# Mutating a helical minibinder against a Variovorax DUF3304 protein

The surface this binder covers is made almost entirely of loops, with a single strand residue among them. It belongs to a DUF3304 domain-containing protein from an unclassified Variovorax, and it mixes small polar side chains and backbone groups with nonpolar spots. The binder is a 68-residue minibinder that meets it with two helices.

Target sequence: MATVPLWRRLLVLLGLSGCVLMSACGEDKIPVEVTGYNHMSDESIIGFTVDGASGPNMAPKSGGTSFNCCVKVPKDWQPGMKARVTWAYGSGPPGSRPAPPPQEAEVEIPKYSRENLGTVQVHFYANHRVKLLVSKFGIESPCSVFPEADKAPWETSKDLTEYYTRGKGKSEACEGLRASRRTP

Starting binder sequence: MSEIEILKEQIIENIGKIDELSEELKELVENDEDGSDEAIDKQLEVAMKMRSAAGNIVINLDIILKLQ

Co-folded model of the target and the binder:
Amino acid sequence: MATVPLWRRLLVLLGLSGCVLMSACGEDKIPVEVTGYNHMSDESIIGFTVDGASGPNMAPKSGGTSFNCCVKVPKDWQPGMKARVTWAYGSGPPGSRPAPPPQEAEVEIPKYSRENLGTVQVHFYANHRVKLLVSKFGIESPCSVFPEADKAPWETSKDLTEYYTRGKGKSEACEGLRASRRTP
Amino acid sequence: MSEIEILKEQIIENIGKIDELSEELKELVENDEDGSDEAIDKQLEVAMKMRSAAGNIVINLDIILKLQ
């Protein structure tokens, strides 16, 4: 049996130690569900992804009713976090004009707390605009981090508003999460 | 291809996902001898993916109804 030279054993040990130290730099992530909100009047969303995880389709002026498993998000938010969102439009009723081309964007992830960590919520607006929220509360909740200046997709329709708010109550005990609604 | 045709193709694709996930979940349940948290977490993940696929079928059918 040939013996390995001492300097070669030292080089191997140094290399192994370096690999172990580099492995400790990993980021803690958890799986969360994905949902969407379609604020458009005329366009369906018939496919979208968040970092490769698919989300549910949405008719015009709808959302928050179906949830796809799963996308991984960090337990701790950091400034500058983004997600890659891809999406496709429907062409509308038969005889309508062609659907707009599919889109892709890097979308900023607003600040979230561990206490509010939950579903990735993707908001689709006209003119290829997309916003993203991370929260365990949907936009119908009094604990929602959805900006109060923005309207829910259904708020431009009395019938849709009644549909999406039917049988849903709001909790008044949401004081612990009000600070997270001011995330950038 | 029309939006309705795309939506129907997605329904069929999701049916196929449910079939595959159903077989996976059945095997995970049958092979789970100790009920460990890790085993239950995996079974839950597969079950949640099945629920997602079924929910996506419902959404696509609802959109089709609105387009017609």

All structures and binding effects described here are computed, and none is measured. Each step mutates the parent, meaning the best design so far, and is compared with it. Mutations always refer to the binder.

At the start, helix 1 lies over target I46 and reaches target S44 and the G90 to G92 loop. Helix 2 runs from target E33 and C69, past target N57, to target P93.

## Around target N57 and A59

Step 1 is Q10->Y, in helix 1, and predicted affinity decreases. In the parent, the Q10 amide hydrogen bonds to the backbone of target I46 and to target N57. The tyrosine variant cannot be placed on the target with confidence. A rigid aromatic ring probably cannot reproduce the geometry of that amide, and Q10 stays.

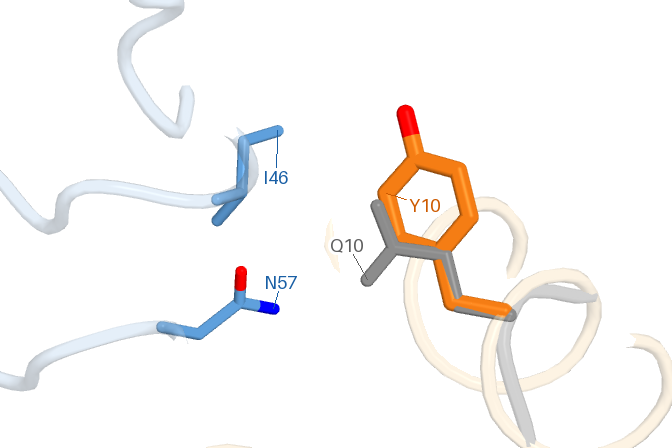
Q10->Y near target I46 and N57, with the variant laid onto the parent's pose; in the close-ups the old side chain is gray, the new one orange and target residues blue. In every panel, a dashed line is a polar contact in that particular model; some don't hold up in repeat predictions, and the text doesn't count them.

In step 2, I59->L in helix 2 leaves predicted binding essentially unchanged. Isoleucine rests against target N57 and S66, whereas leucine meets target P56 and N57. Elsewhere, binder L7 loses touch with target I46, and binder I63 with target A59. The position seems to accept either shape of nonpolar side chain, but with no clear gain the parent is retained.

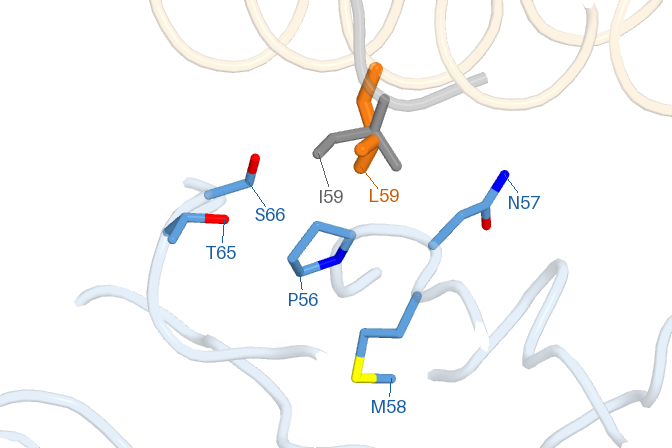
I59->L beside target P56, N57, M58, T65 and S66.

K66->L, in step 3, gives a poorer predicted binder. Binder K66, late in helix 2, only grazes target A59, yet the leucine variant has no reliable bound arrangement. So faint a contact does not explain the loss. This peripheral position may prefer a flexible, charged side chain that is comfortable in water. The lysine is kept.

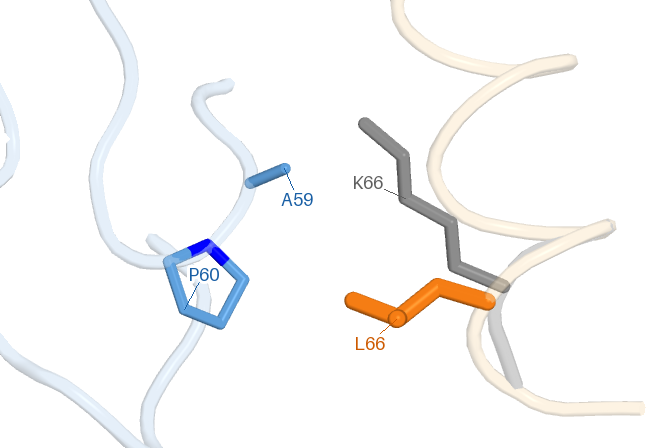
K66->L next to target A59 and P60.

Step 4 makes I59->V, which is computed to be favorable. Valine keeps the contact with target N57 and gives up the one with target S66. It has the same branching as isoleucine and is one carbon shorter, so it may let helix 2 sit more comfortably against the loops, although the contacts alone do not show why it helps. The V59 design becomes the parent.

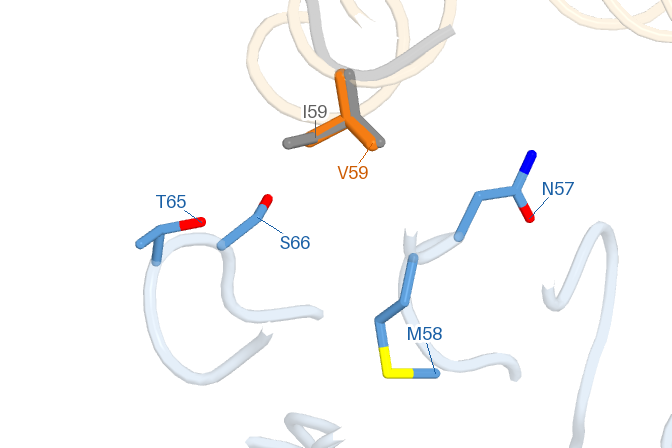
I59->V among target N57, M58, T65 and S66.

## From target S44 across to C69

With E3->I in step 5, predicted affinity is far lower. Binder E3, near the start of helix 1, hydrogen bonds to target S44 and to the backbone of target S91 and G92, while lying against target I46 and G90. The variant yields no dependable complex. A carboxylate is well suited to accepting hydrogen bonds from a serine hydroxyl and loop backbone, and isoleucine can accept none, which likely accounts for the drop. E3 remains.

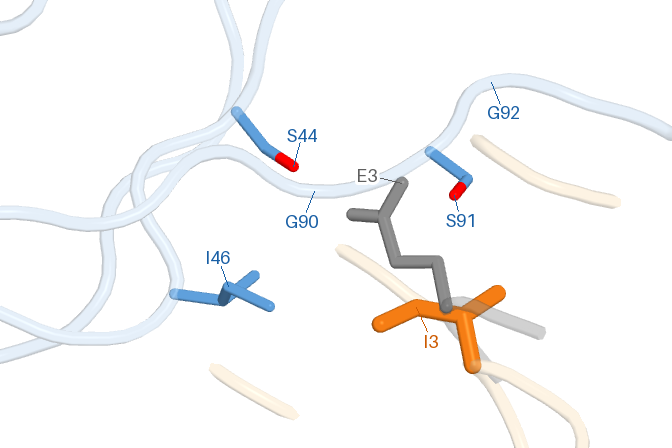
E3->I with target S44, I46, G90, S91 and G92.

Step 6 reverses a charge in helix 2 with K49->E, and predicted binding is reduced. Both side chains lie against target C69. Farther along, binder N56 picks up a contact with target P56 and a hydrogen bond to target S66, while binder I63 comes away from target N57. These shifts hint that the helix settles differently. The added negative charge may also be unwelcome, but the contacts identify no clear cause. The mutation is dropped.

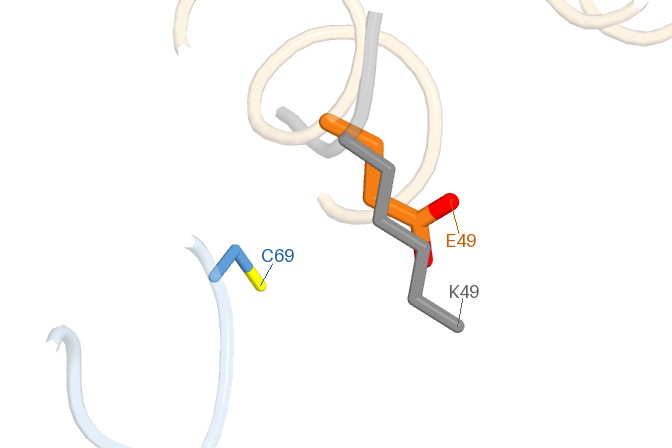
K49->E against target C69.

Step 7 combines R51->L and V59->Q, both in helix 2, and the result is a much poorer predicted binder. In the parent, R51 forms a salt bridge with target E33, and V59 sits against target N57. The double mutant has no trustworthy placement. Leucine cannot make the salt bridge, and glutamine puts a longer, polar group where a small nonpolar one fits. Either could contribute, and neither is carried forward.

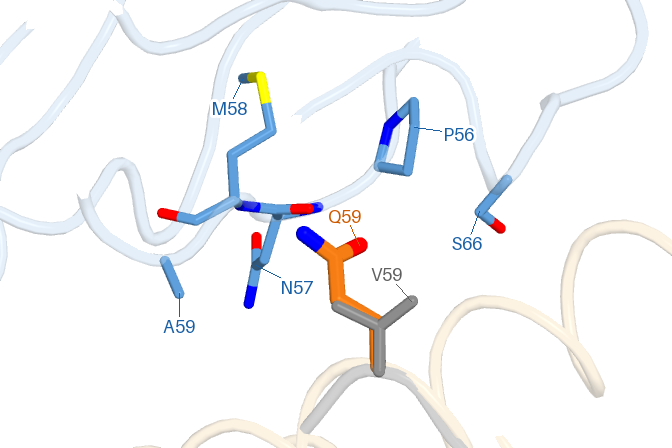
V59->Q near target P56, N57, M58, A59 and S66, with the variant laid onto the parent's pose.

Predicted affinity decreases sharply in step 8, with E45->K. Binder E45, in helix 2, just brushes target C69, and the lysine variant is not docked with any certainty. That slight contact cannot account for so large an effect. The charge reversal may disturb electrostatics within the binder, for example by bringing like charges together one turn from binder K49. The parent keeps E45.

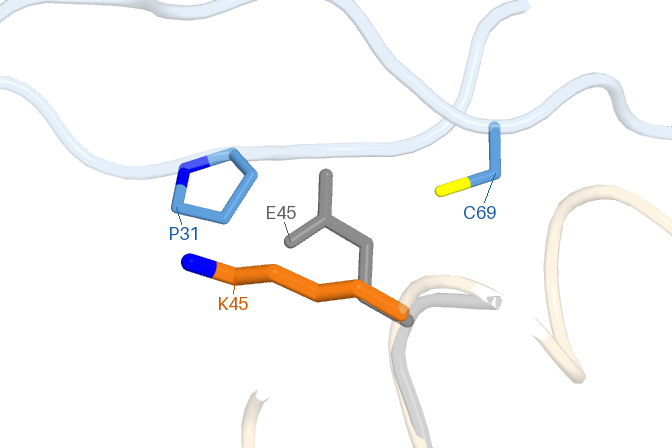
E45->K near target P31 and C69, with the variant laid onto the parent's pose.

## Along target S66 to N68

The step 9 mutation, N56->S, is computed to be strongly unfavorable. Binder N56, in the middle of helix 2, hydrogen bonds to target N68, and with serine the position of the binder becomes uncertain. Serine is also polar, but it is shorter and lacks the amide's separate donor and acceptor. It plausibly cannot reach the same partner, and the asparagine is retained.

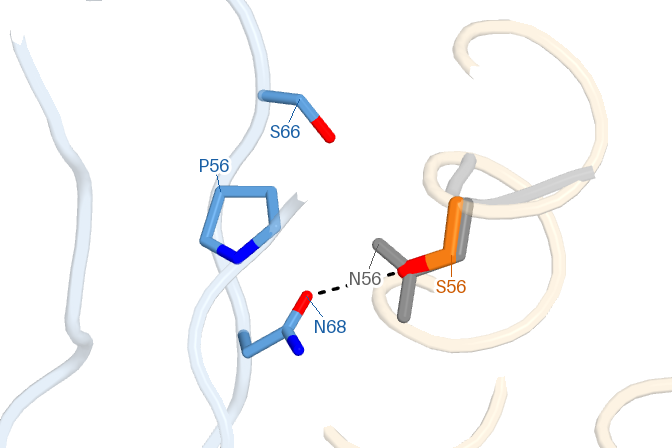
N56->S with target P56, S66 and N68.

In step 10, G55->K greatly reduces predicted binding. Binder G55 lies in helix 2, in marginal contact with target S66, and no convincing complex emerges for the variant. Glycine has no side chain and may be what allows the helix to pass close to this loop. A long, charged lysine would then have little room. G55 stays.

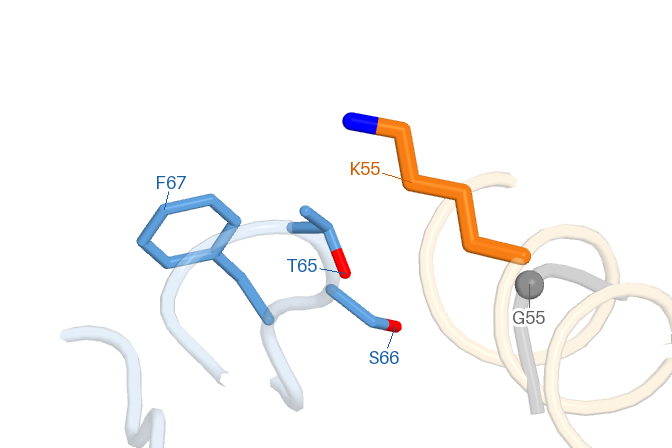
G55->K facing target T65, S66 and F67.

## The target N57 to A59 loop

Step 11 introduces I63->M, late in helix 2, and predicted affinity increases substantially. Methionine touches target N57, M58 and A59, just as isoleucine does, so the gain does not come from new partners. A likely reason is fit: the longer, unbranched side chain can mold itself to the loop while staying nonpolar. Methionine is also generally more at ease in a helix. This design, with V59 and M63, is the new parent.

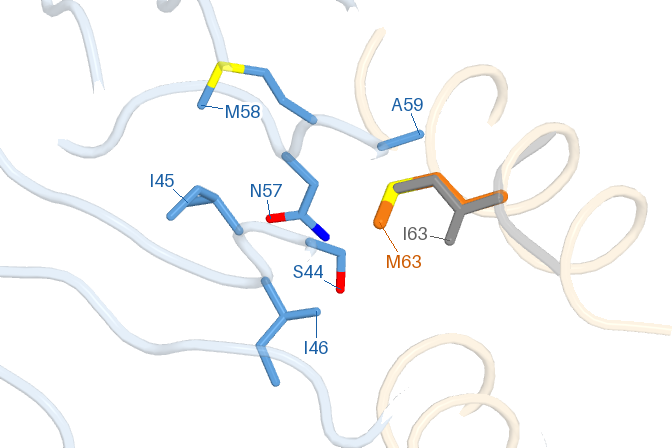
I63->M among target S44, I45, I46, N57, M58 and A59.

For R51->G together with K66->R, in step 12, predicted affinity is about the same. Glycine gives up the salt bridge to target E33 and makes no lasting contact. Arginine settles against target A59, which lysine only skims. The two effects could be small or could cancel, but the salt bridge appears dispensable in this combination. The parent is unchanged.

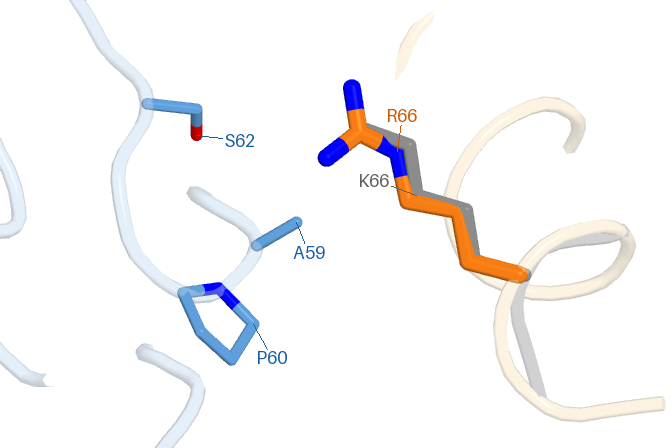
K66->R beside target A59, P60 and S62.

Step 13 pairs V59->A with M63->Q, and predicted affinity is much lower. Alanine makes only glancing contact with target N57 and S66. Glutamine trades methionine's packing along target N57 to A59 for hydrogen bonds to target S44 and the backbone of target M58, and binder K66 moves against target A59. The new hydrogen bonds apparently do not repay the lost nonpolar contact, perhaps because the groups involved must first shed water. The loss cannot be divided between the two mutations, and both are discarded.

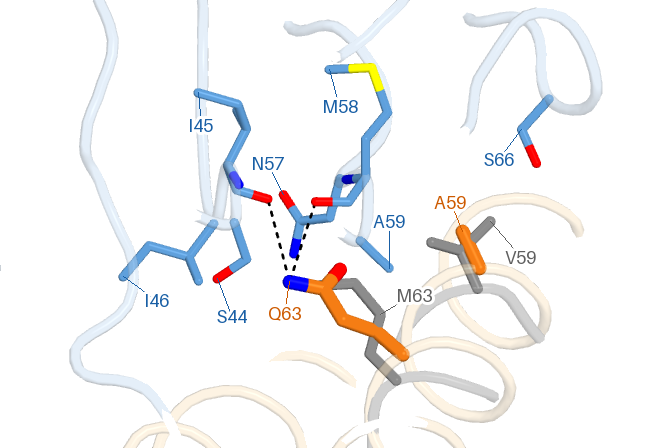
M63->Q and V59->A with target S44, I45, I46, N57, M58, A59 and S66.

## Around target E33, S44 and C69

S22->R in helix 1 and R51->G in helix 2 make a better predicted binder in step 14. Position 22 has no persistent target contact as either serine or arginine, and G51 again gives up the salt bridge to target E33. The contacts therefore do not explain the gain. An indirect effect on the binder's helices or charge distribution is possible, but neither mutation is tested alone. Both join the parent.

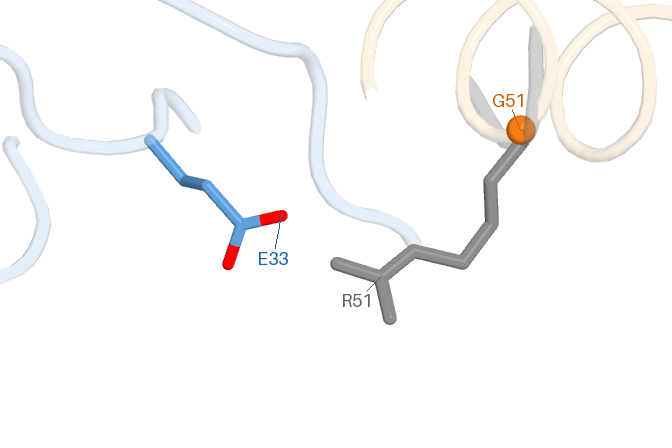
R51->G opposite target E33.

Step 15 brings E3->N and K49->F, and predicted binding is severely reduced. The variant has no well-defined place on the target. Asparagine is shorter than glutamate and uncharged, so it may fail to span target S44 and the S91 and G92 backbone, which would agree with the isoleucine result. However, phenylalanine also puts a bulky ring where lysine meets target C69, so the cause remains ambiguous. Neither mutation is kept.

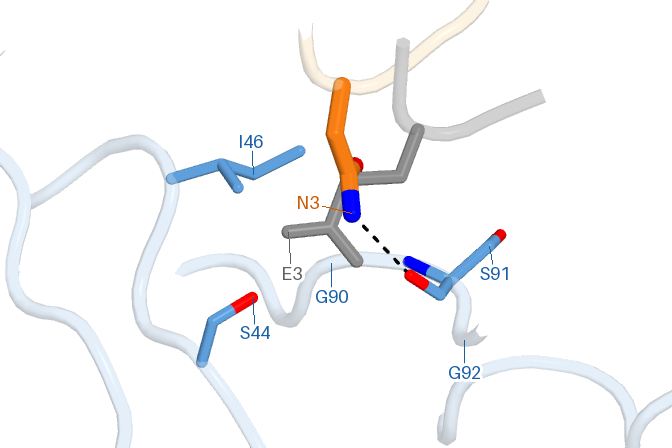
E3->N with target S44, I46, G90, S91 and G92.

In step 16, K49->E with V59->I is computed to be highly unfavorable. E49 still touches target C69, I59 holds target N57 and regains target S66, and binder S52 adds a hydrogen bond to the backbone of target F67. Added contacts thus do not guarantee a better prediction. The result agrees with earlier single mutations, in which glutamate did worse than lysine at 49 and isoleucine worse than valine at 59. The parent stands.

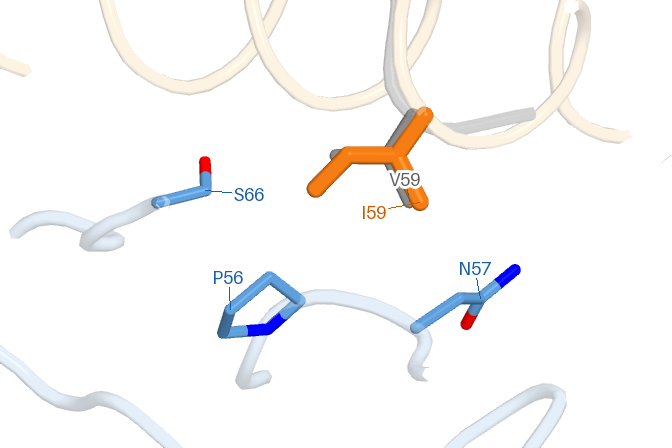
V59->I beside target P56, N57 and S66.

## The whole interface

The best design is the one from step 14, carrying S22->R, R51->G, I59->V and I63->M. Its predicted affinity is far higher than that of the starting binder, and its interface is modelled with confidence.

Final binder sequence: MSEIEILKEQIIENIGKIDELREELKELVENDEDGSDEAIDKQLEVAMKMGSAAGNIVVNLDMILKLQ

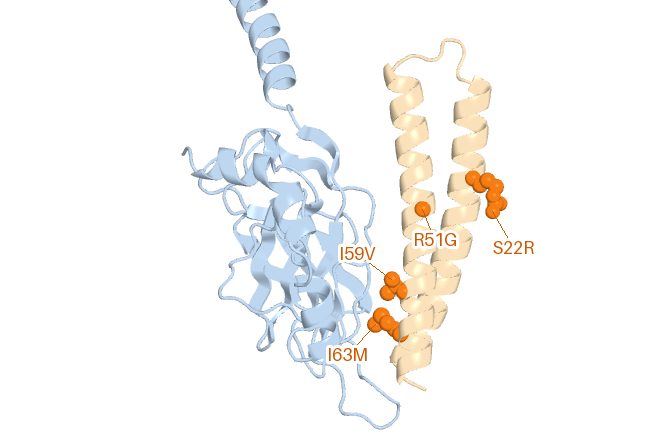
The whole final complex, with the target pale blue, the binder pale orange and the side chains that differ from the start as orange spheres.

On helix 1, the predictions favor polar side chains with the right reach: glutamate at 3 for target S44 and the S91 and G92 backbone, and glutamine at 10 for target N57 and the I46 backbone. On helix 2, they favor a compact valine at 59 against target N57 and a flexible, nonpolar methionine at 63 along target N57 to A59, the largest single gain. They also favor keeping G55, N56, E45, K49 and a basic residue at 66. The salt bridge to target E33 appears optional.

The modelled interface also rests on binder positions that are never varied. I6 covers target I46, M48 meets target E33 and C69, and L67 lies against target G92 and P93. S52 hydrogen bonds to the target C69 backbone, and N60 to target N57.

The predictions argue against nonpolar or aromatic replacements at 3 and 10, a long side chain at 55, serine at 56, leucine at 66 and charge reversals at 45 or 49. They also disfavor shrinking 59 to alanine while making 63 polar, even though that pairing adds hydrogen bonds.